Q: The target is a bacterial HMA domain-containing protein: MVTRVYTVPDVSCQHCVRAITEELRKIAGVQAVEVDLTSKTVRVVTEDGVPEELVRRGIEAAGYSIAA

The starting design is a nanobody: EVQLVESGGGVVQPGRSLRLSCAASGFSIRYRLMHWVRQAPGKGLEWIGNIGLSGSTNYNPSLKSLVTISRDDSTNTLYLQMNSLRAEDTAIYYCARSWSLLNGDLDDFDSWGKGTLVTVSS

Modelled complex:
Amino acid sequence: MVTRVYTVPDVSCQHCVRAITEELRKIAGVQAVEVDLTSKTVRVVTEDGVPEELVRRGIEAAGYSIAA
Amino acid sequence: EVQLVESGGGVVQPGRSLRLSCAASGFSIRYRLMHWVRQAPGKGLEWIGNIGLSGSTNYNPSLKSLVTISRDDSTNTLYLQMNSLRAEDTAIYYCARSWSLLNGDLDDFDSWGKGTLVTVSS
């Protein structure tokens, strides 16, 4: 299991949480998603071997930018 | 096989404290999102709170001052500490695992324990 944390400054509400969560649920090997509206972070737990790029693209596909 | 087994229920007097345990197997709780939920006799399910991947907790506002959720990753166990118990806290207490922390959305729960009965009676 690998945990990745992304800063996503544009998350602000439960709709944002749902949108990101639903996109990441489509990725095989994603086990859990936690969006923290206070810290503006998305935590993603995956099996080993899930490319980070797929997770990043999932967040962007939900309509949100990841900070550098 | 994923299993959740609650324990620590029983009969307690009003005003006392009780700690419930939920032993998890088939997965590591440090990688999953865990919740406590209860059901009083004749009532629907009431969400108590959760613990997230970072260890941060969220609680039902009506129960916030009475409960504390914690976990021990080394024993793969989730805990619910309840204080100042009242007769209305009589319920079956369940632990559950979710895929995400969508408040009030029970459809995201993918595993449930069988529950442990807590009876608060003088």

How does it sit on the target?

A: It lies along a target strand and the neighbouring helix. With each chain numbered sequentially, not by an antibody scheme, Tyr31, Arg32 and Leu33 of CDR1 meet the target's Met1, Gln31, Ala32 and Val45, and Leu53 of CDR2 rests on the target's sheet. In CDR3, Trp99 and Leu101 follow the strand, while Leu102 and Asp108 reach the helix. All structures and outcomes here are computed, with designs compared by interface scores rather than by experiment.

Q: With the start as the working design, what happens if binder Gly52 goes to His and Trp99 to Ile?

A: Gly52 only grazes target Glu34, while Trp99 lies against target Arg25, Val30 and Gln31 and pairs its backbone with that of Val33. Predicted affinity decreases sharply. No reliable pose emerges, so contacts cannot explain the loss or divide it between the edits.

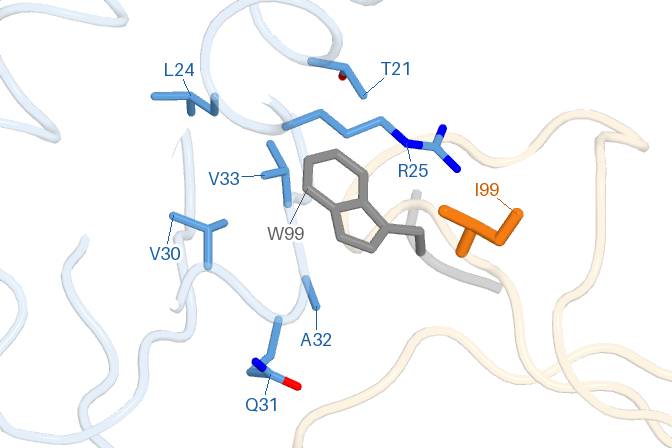
Trp99 to Ile is overlaid on the earlier pose near target Arg25, Val30 and Gln31, with the old side chain gray, the new one orange and target residues blue. Here and below, any dashes link polar atoms that lie close in one sampled model; a bond that most other predictions lack is treated as absent in the text.

Q: What about Leu33 to Lys with Asp108 to Asn?

A: Leu33 touches target Ala32, and Asp108 forms a salt bridge with target Arg25. This design ranks far lower, and its placement is uncertain. Giving up either a nonpolar contact or a charge pair could be responsible.

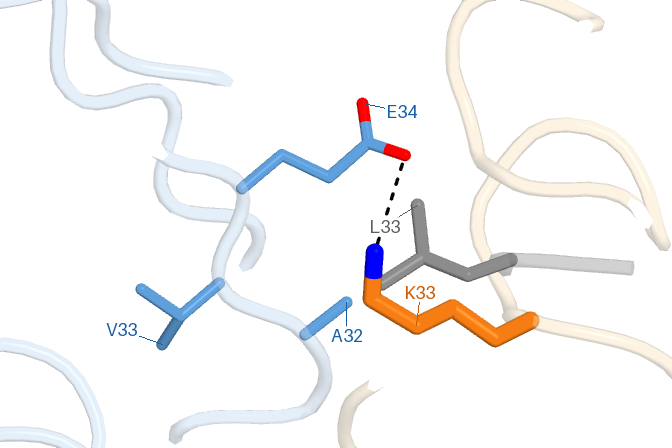
Leu33 to Lys is shown with target Ala32, Val33 and Glu34.

Q: And Leu53 to His together with Leu101 to Thr?

A: Leu53 sits against target Glu34, Arg43 and Val45, with a backbone hydrogen bond to Glu34, which Leu101 also touches. The result is far inferior by the score. Both replacements are more polar, but without a dependable structure the cause stays open.

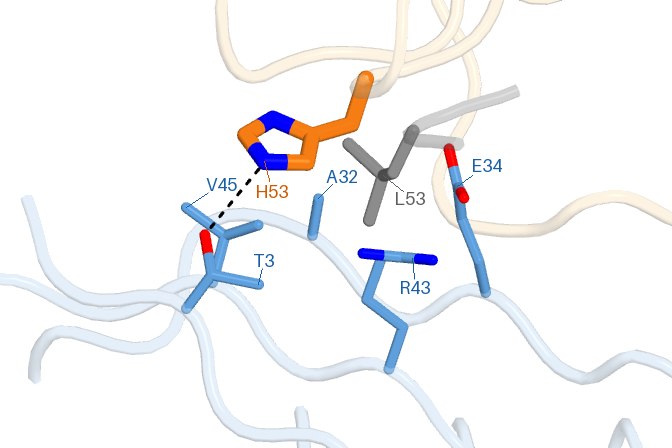
Leu53 to His appears among target Glu34, Arg43 and Val45.

Q: What does Gly52 to Asp do alone?

A: The glycine makes only marginal contact with target Glu34. The variant is expected to be a much weaker binder and has no clear pose. There may be little room for a side chain here, and an acidic one could also repel that glutamate.

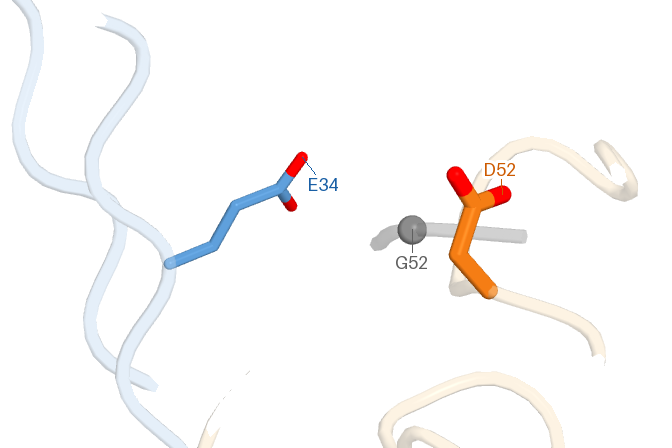
Gly52 to Asp is drawn beside target Glu34.

Q: Suppose Gly52 to Asp comes with Arg32 to Thr?

A: Arg32 leans on target Gln31 and hydrogen-bonds to it, while Gly52 sits near target Glu34. The pair ranks far below the working design, with no trustworthy pose. Since Asp52 causes a large drop alone, this says little about Thr32.

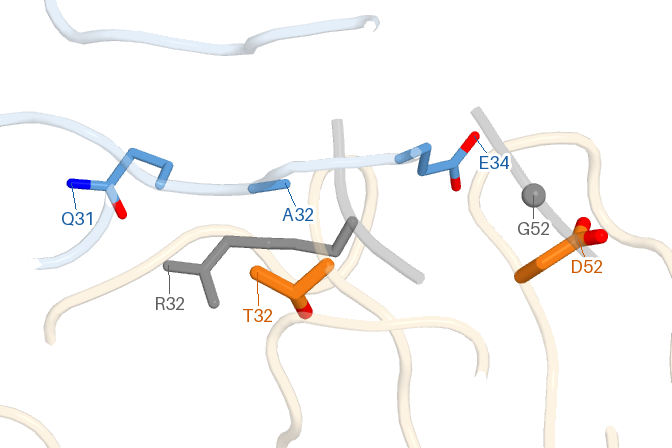
Arg32 to Thr and Gly52 to Asp are shown with target Gln31, Ala32 and Glu34.

Q: How does Leu53 to Asp with Trp99 to Leu fare?

A: Leu53 covers target Glu34, Arg43 and Val45, and Trp99 covers target Arg25, Val30 and Gln31. There is a large decrease in predicted affinity. The new contacts are uncertain, though losing nonpolar surface at both patches is a plausible cause.

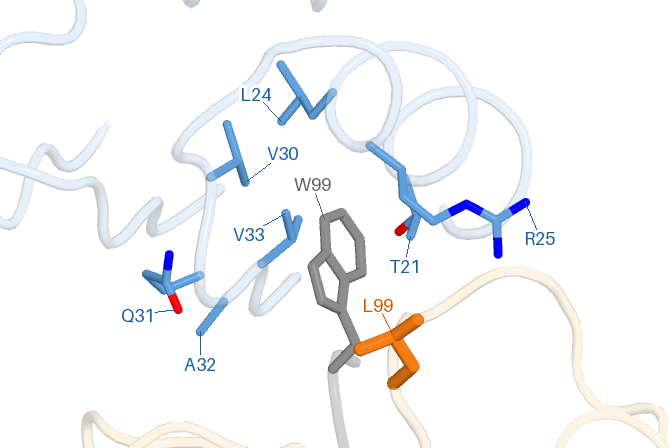
Trp99 to Leu is seen against target Arg25, Val30, Gln31 and Val33.

Q: What if the only edit is Leu53 to Lys?

A: The leucine lies between the target's charged Glu34 and Arg43 and its nonpolar Val45. With lysine the design is far inferior by the score and cannot be placed reliably. The site probably favors a hydrophobic group against the valine and the carbon stems of those charged side chains.

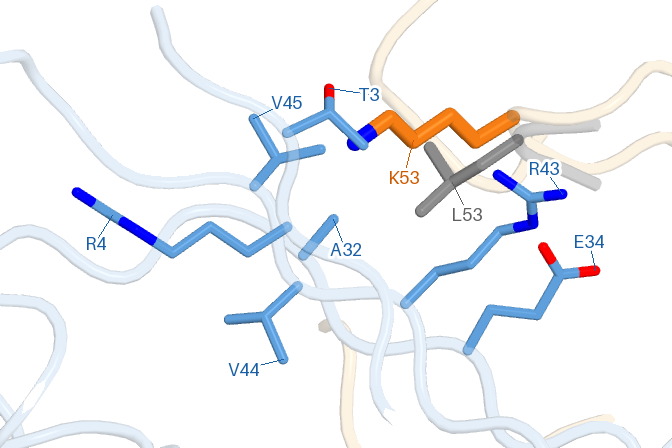
Leu53 to Lys is laid onto the earlier pose among target Glu34, Arg43 and Val45.

Q: What comes of Ser54 to Trp plus Trp99 to Asn?

A: Ser54 just brushes target Glu34 and Arg43, whereas Trp99 spans from Arg25 on the target's helix to Gln31 on its strand. A much weaker binder is expected, and no definite pose is found. Added bulk at position 54 or the missing ring at 99 could each contribute.

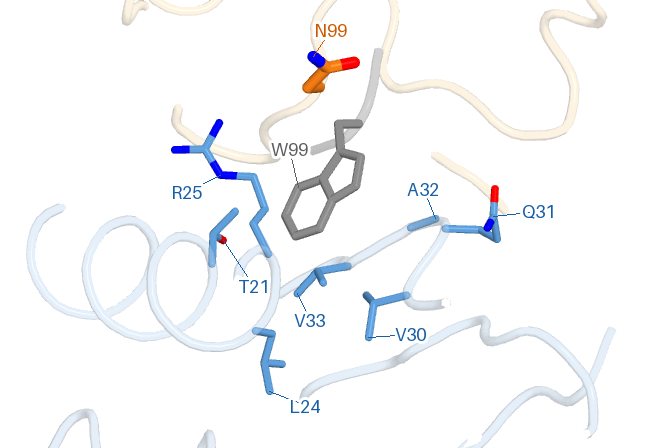
Trp99 to Asn is shown near target Arg25, Val30 and Gln31.

Q: And Leu53 to His with Asp108 to Asn?

A: Leu53 rests on the patch around target Val45, and Asp108 pairs with target Arg25. The design ranks lower, though by less than the earlier designs containing either edit. Its pose is uncertain, so contacts do not explain that difference.

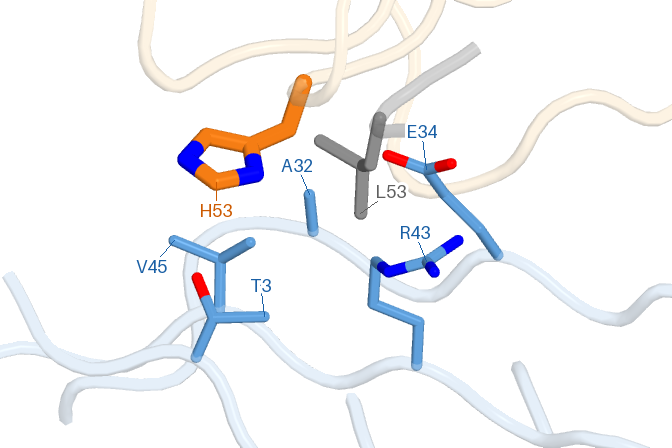
Leu53 to His is drawn with target Thr3, Ala32, Glu34, Arg43 and Val45.

Q: How does Leu53 to Arg compare?

A: The leucine's neighbours on the target are Glu34, Arg43 and Val45. Predicted affinity decreases greatly, and no convincing arrangement appears. Arginine could in principle pair with the glutamate, but like lysine it may pay more for bringing a positive charge beside target Arg43 and over nonpolar surface.

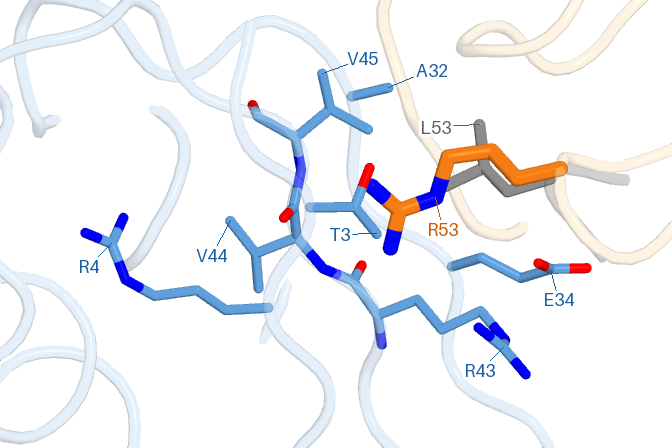
Leu53 to Arg is superimposed on the earlier pose near target Glu34, Arg43 and Val45.

Q: And Leu53 to Phe?

A: Leucine fills that same patch and bonds through its backbone to target Glu34. Phenylalanine is inferior by the score. It keeps those contacts and adds target Ala32, while binder Ser54 and Ser56 gain hydrogen bonds to target Glu34. The contacts do not account for the decline; perhaps the larger, flat ring fits less comfortably.

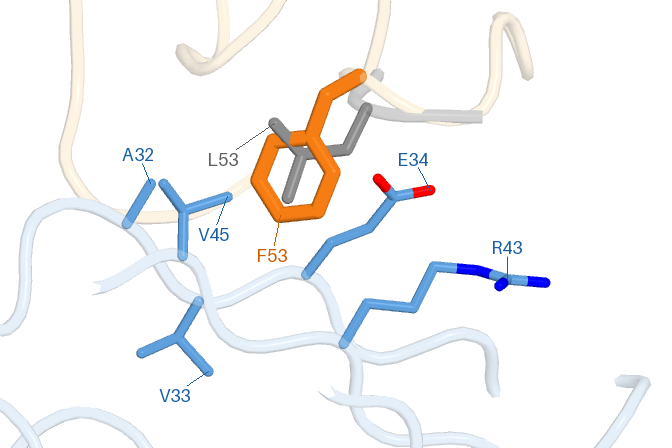
Leu53 to Phe appears with target Ala32, Glu34, Arg43 and Val45.

Q: What about Arg32 to Lys with Leu53 to Glu?

A: Arg32 hydrogen-bonds to target Gln31, and Leu53 lies against target Glu34, Arg43 and Val45. This design ranks far lower and lacks a reliable pose. A charge at position 53 is the likely problem, given the other variants there, but the effect of Lys32 is not isolated.

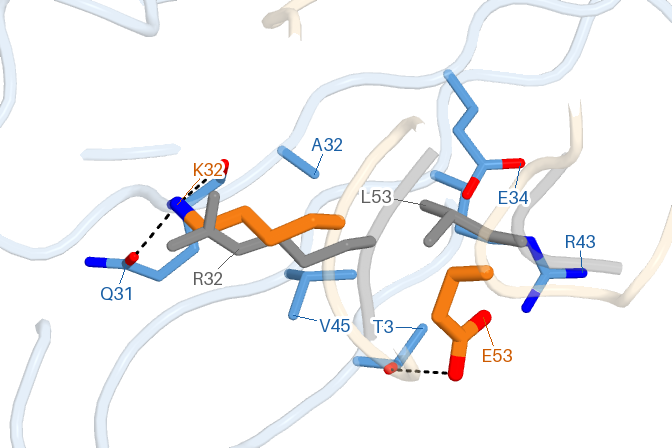
Leu53 to Glu and Arg32 to Lys are shown with target Gln31, Glu34, Arg43 and Val45.

Q: What does Leu33 to Lys do by itself?

A: Leu33 makes a nonpolar contact with target Ala32. Predicted affinity decreases steeply, leaving the pose unresolved. A charged group may be hard to accommodate here. This edit could therefore explain the earlier loss when it was paired with Asp108 to Asn.

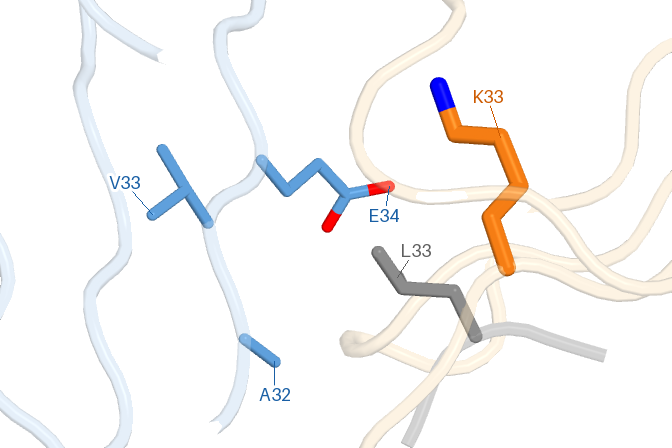
Leu33 to Lys is seen beside target Ala32, Val33 and Glu34.

Q: And Tyr31 to Ala with Leu101 to Val?

A: Tyr31 rests on target Met1 and Val45, and Leu101 on target Glu34. The design is expected to bind much more weakly, so the start remains the working design. Both edits trim packing surface, but with no dependable pose or single-edit comparison, neither can be blamed alone.

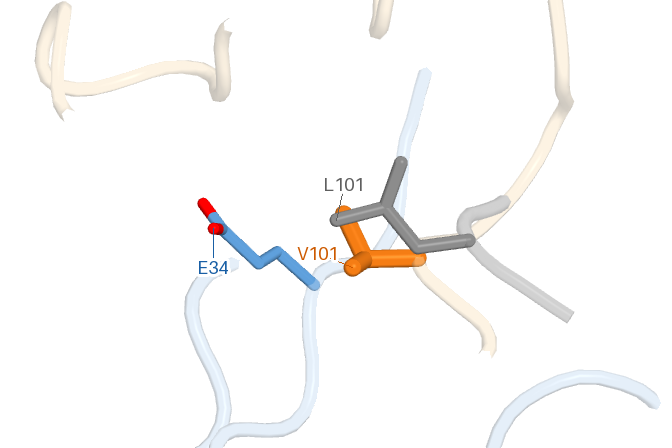
Leu101 to Val is drawn next to target Glu34.

Q: What happens with Leu101 to Asn?

A: The leucine simply lies against target Glu34. Predicted affinity increases greatly, and this becomes the working design. Asn101 still touches Glu34, pairs its backbone with that of target Val33, and hydrogen-bonds to the backbone of target Val35. Elsewhere, binder Trp99 gains a hydrogen bond to the backbone of target Val30, Leu102 reaches target Thr21, and Leu33 leaves target Ala32. The amide probably satisfies exposed backbone along the strand's edge, which a hydrocarbon side chain cannot do.

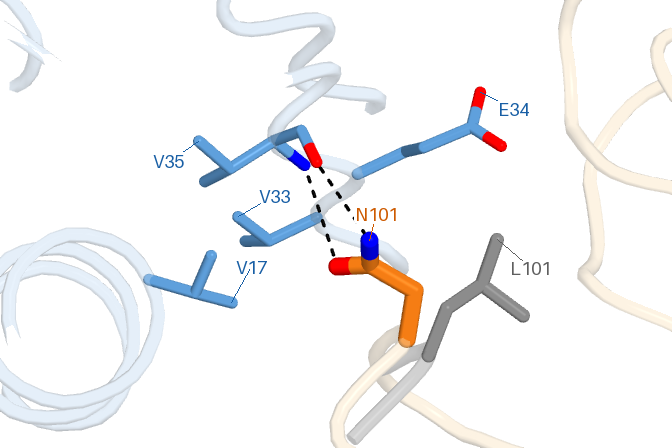
Leu101 to Asn is shown with target Val17, Val33, Glu34 and Val35.

Q: With Asn101 in place, what do Arg32 to Asn and Ser100 to Thr do?

A: Arg32 touches and hydrogen-bonds to target Gln31, while Ser100 skims target Thr21, Arg25 and Val33. The design ranks far lower, and neither edit is kept. Asn32 retains hydrogen bonding to Gln31 but not the packing. Thr100 contacts target Thr21 and bonds to the backbone of Val33, yet binder Trp99 loses its hold on target Leu24 and Val30. The added methyl may displace the tryptophan, though the edit at 32 could matter too.

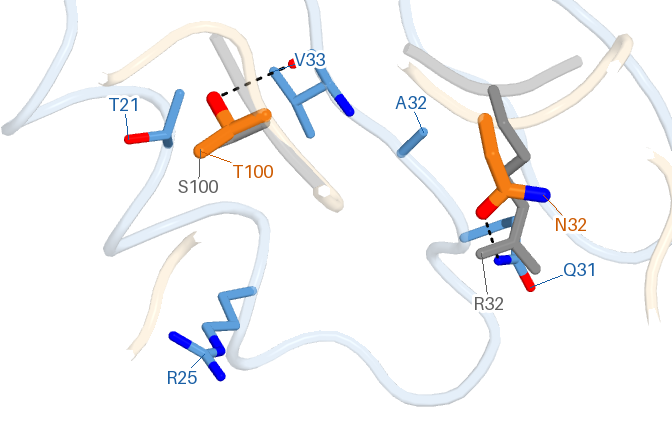
Ser100 to Thr and Arg32 to Asn appear with target Thr21, Arg25, Gln31 and Val33.

Q: How about Trp99 to Phe with Leu102 to Phe?

A: In the working design, Trp99 sits among target Thr21, Leu24, Arg25, Val30, Gln31 and Val33, and Leu102 touches target Val17, Arg18 and Thr21. The pair is far superior by the score, and both edits join the working design. Phe99 loses target Leu24 and the hydrogen bond to Val30, but adds Ala32 and keeps the backbone pairing with Val33. Phe102 lies against target Arg18 alone, and binder Ser100 now touches and hydrogen-bonds to target Thr21. A smaller ring at 99 may let the loop settle, or the ring at 102 may suit the arginine's flat face; their contributions cannot be separated.

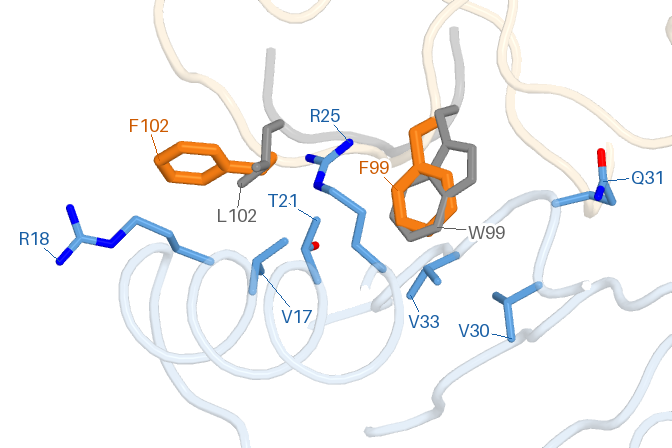
Trp99 to Phe and Leu102 to Phe are drawn with target Arg18, Thr21, Arg25, Val30 and Val33.

Q: And Ser54 to Gln?

A: Ser54 now makes a backbone hydrogen bond to target Glu34. Predicted affinity is essentially unchanged, so the serine stays. Gln54 touches and hydrogen-bonds to target Arg43, while binder Arg32 gains packing with target Gln31 and Phe99 with target Leu24. The new polar contact may merely replace the old one and bonds to water.

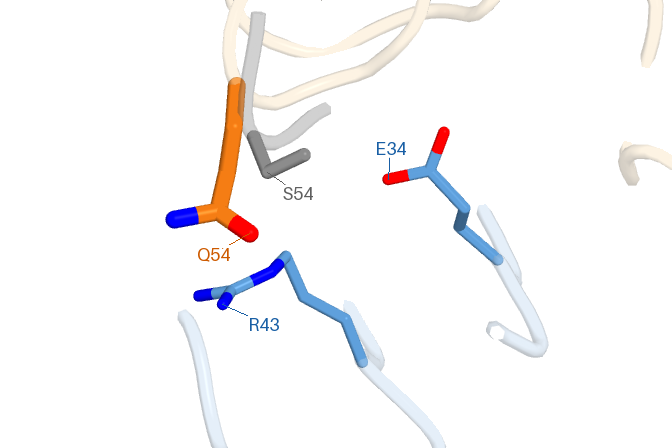
Ser54 to Gln is shown with target Glu34 and Arg43.

Q: Which design ranks highest overall?

A: The one carrying Leu101 to Asn, Trp99 to Phe and Leu102 to Phe. It ranks far above the start, and its interface is predicted with confidence. Its sequence is: EVQLVESGGGVVQPGRSLRLSCAASGFSIRYRLMHWVRQAPGKGLEWIGNIGLSGSTNYNPSLKSLVTISRDDSTNTLYLQMNSLRAEDTAIYYCARSFSNFNGDLDDFDSWGKGTLVTVSS

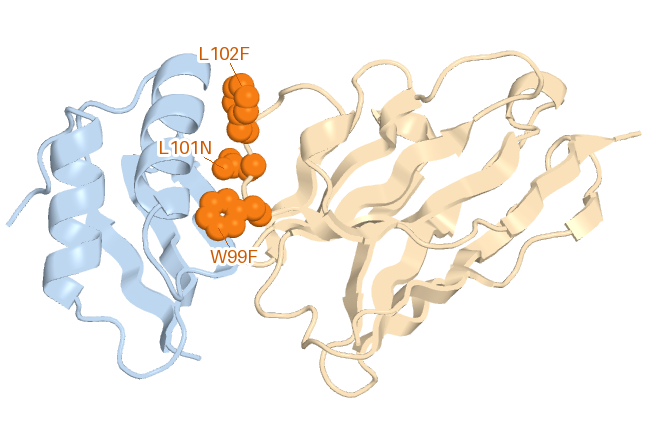
The whole final complex has the target in pale blue, the binder in pale orange and the side chains that differ from the start as orange spheres.

Q: What does this target want from a binder?

A: The predictions favor a CDR3 that pairs with the target's strand at Val33 and Val35. Asparagine at binder position 101 has the clearest support, its amide reaching the target's backbone. Phenylalanines at 99 and 102 are favored as a pair, one between helix and strand and the other on target Arg18, with a small Ser100 between them bonding to target Thr21.

On the sheet, the predictions favor a medium-sized nonpolar residue at binder position 53, where leucine outranks phenylalanine and, by a wide margin, lysine and arginine. They also favor keeping Gly52 over aspartate and Leu33 over lysine. Binder Tyr31 and Arg32 remain at the interface, although their worth is only seen in combined edits.

The main thing to avoid is new charge at binder positions 33, 52 and 53, even with charged target residues nearby. Extra contacts are no guarantee either, as Phe53 and Gln54 bring new ones without increasing predicted affinity.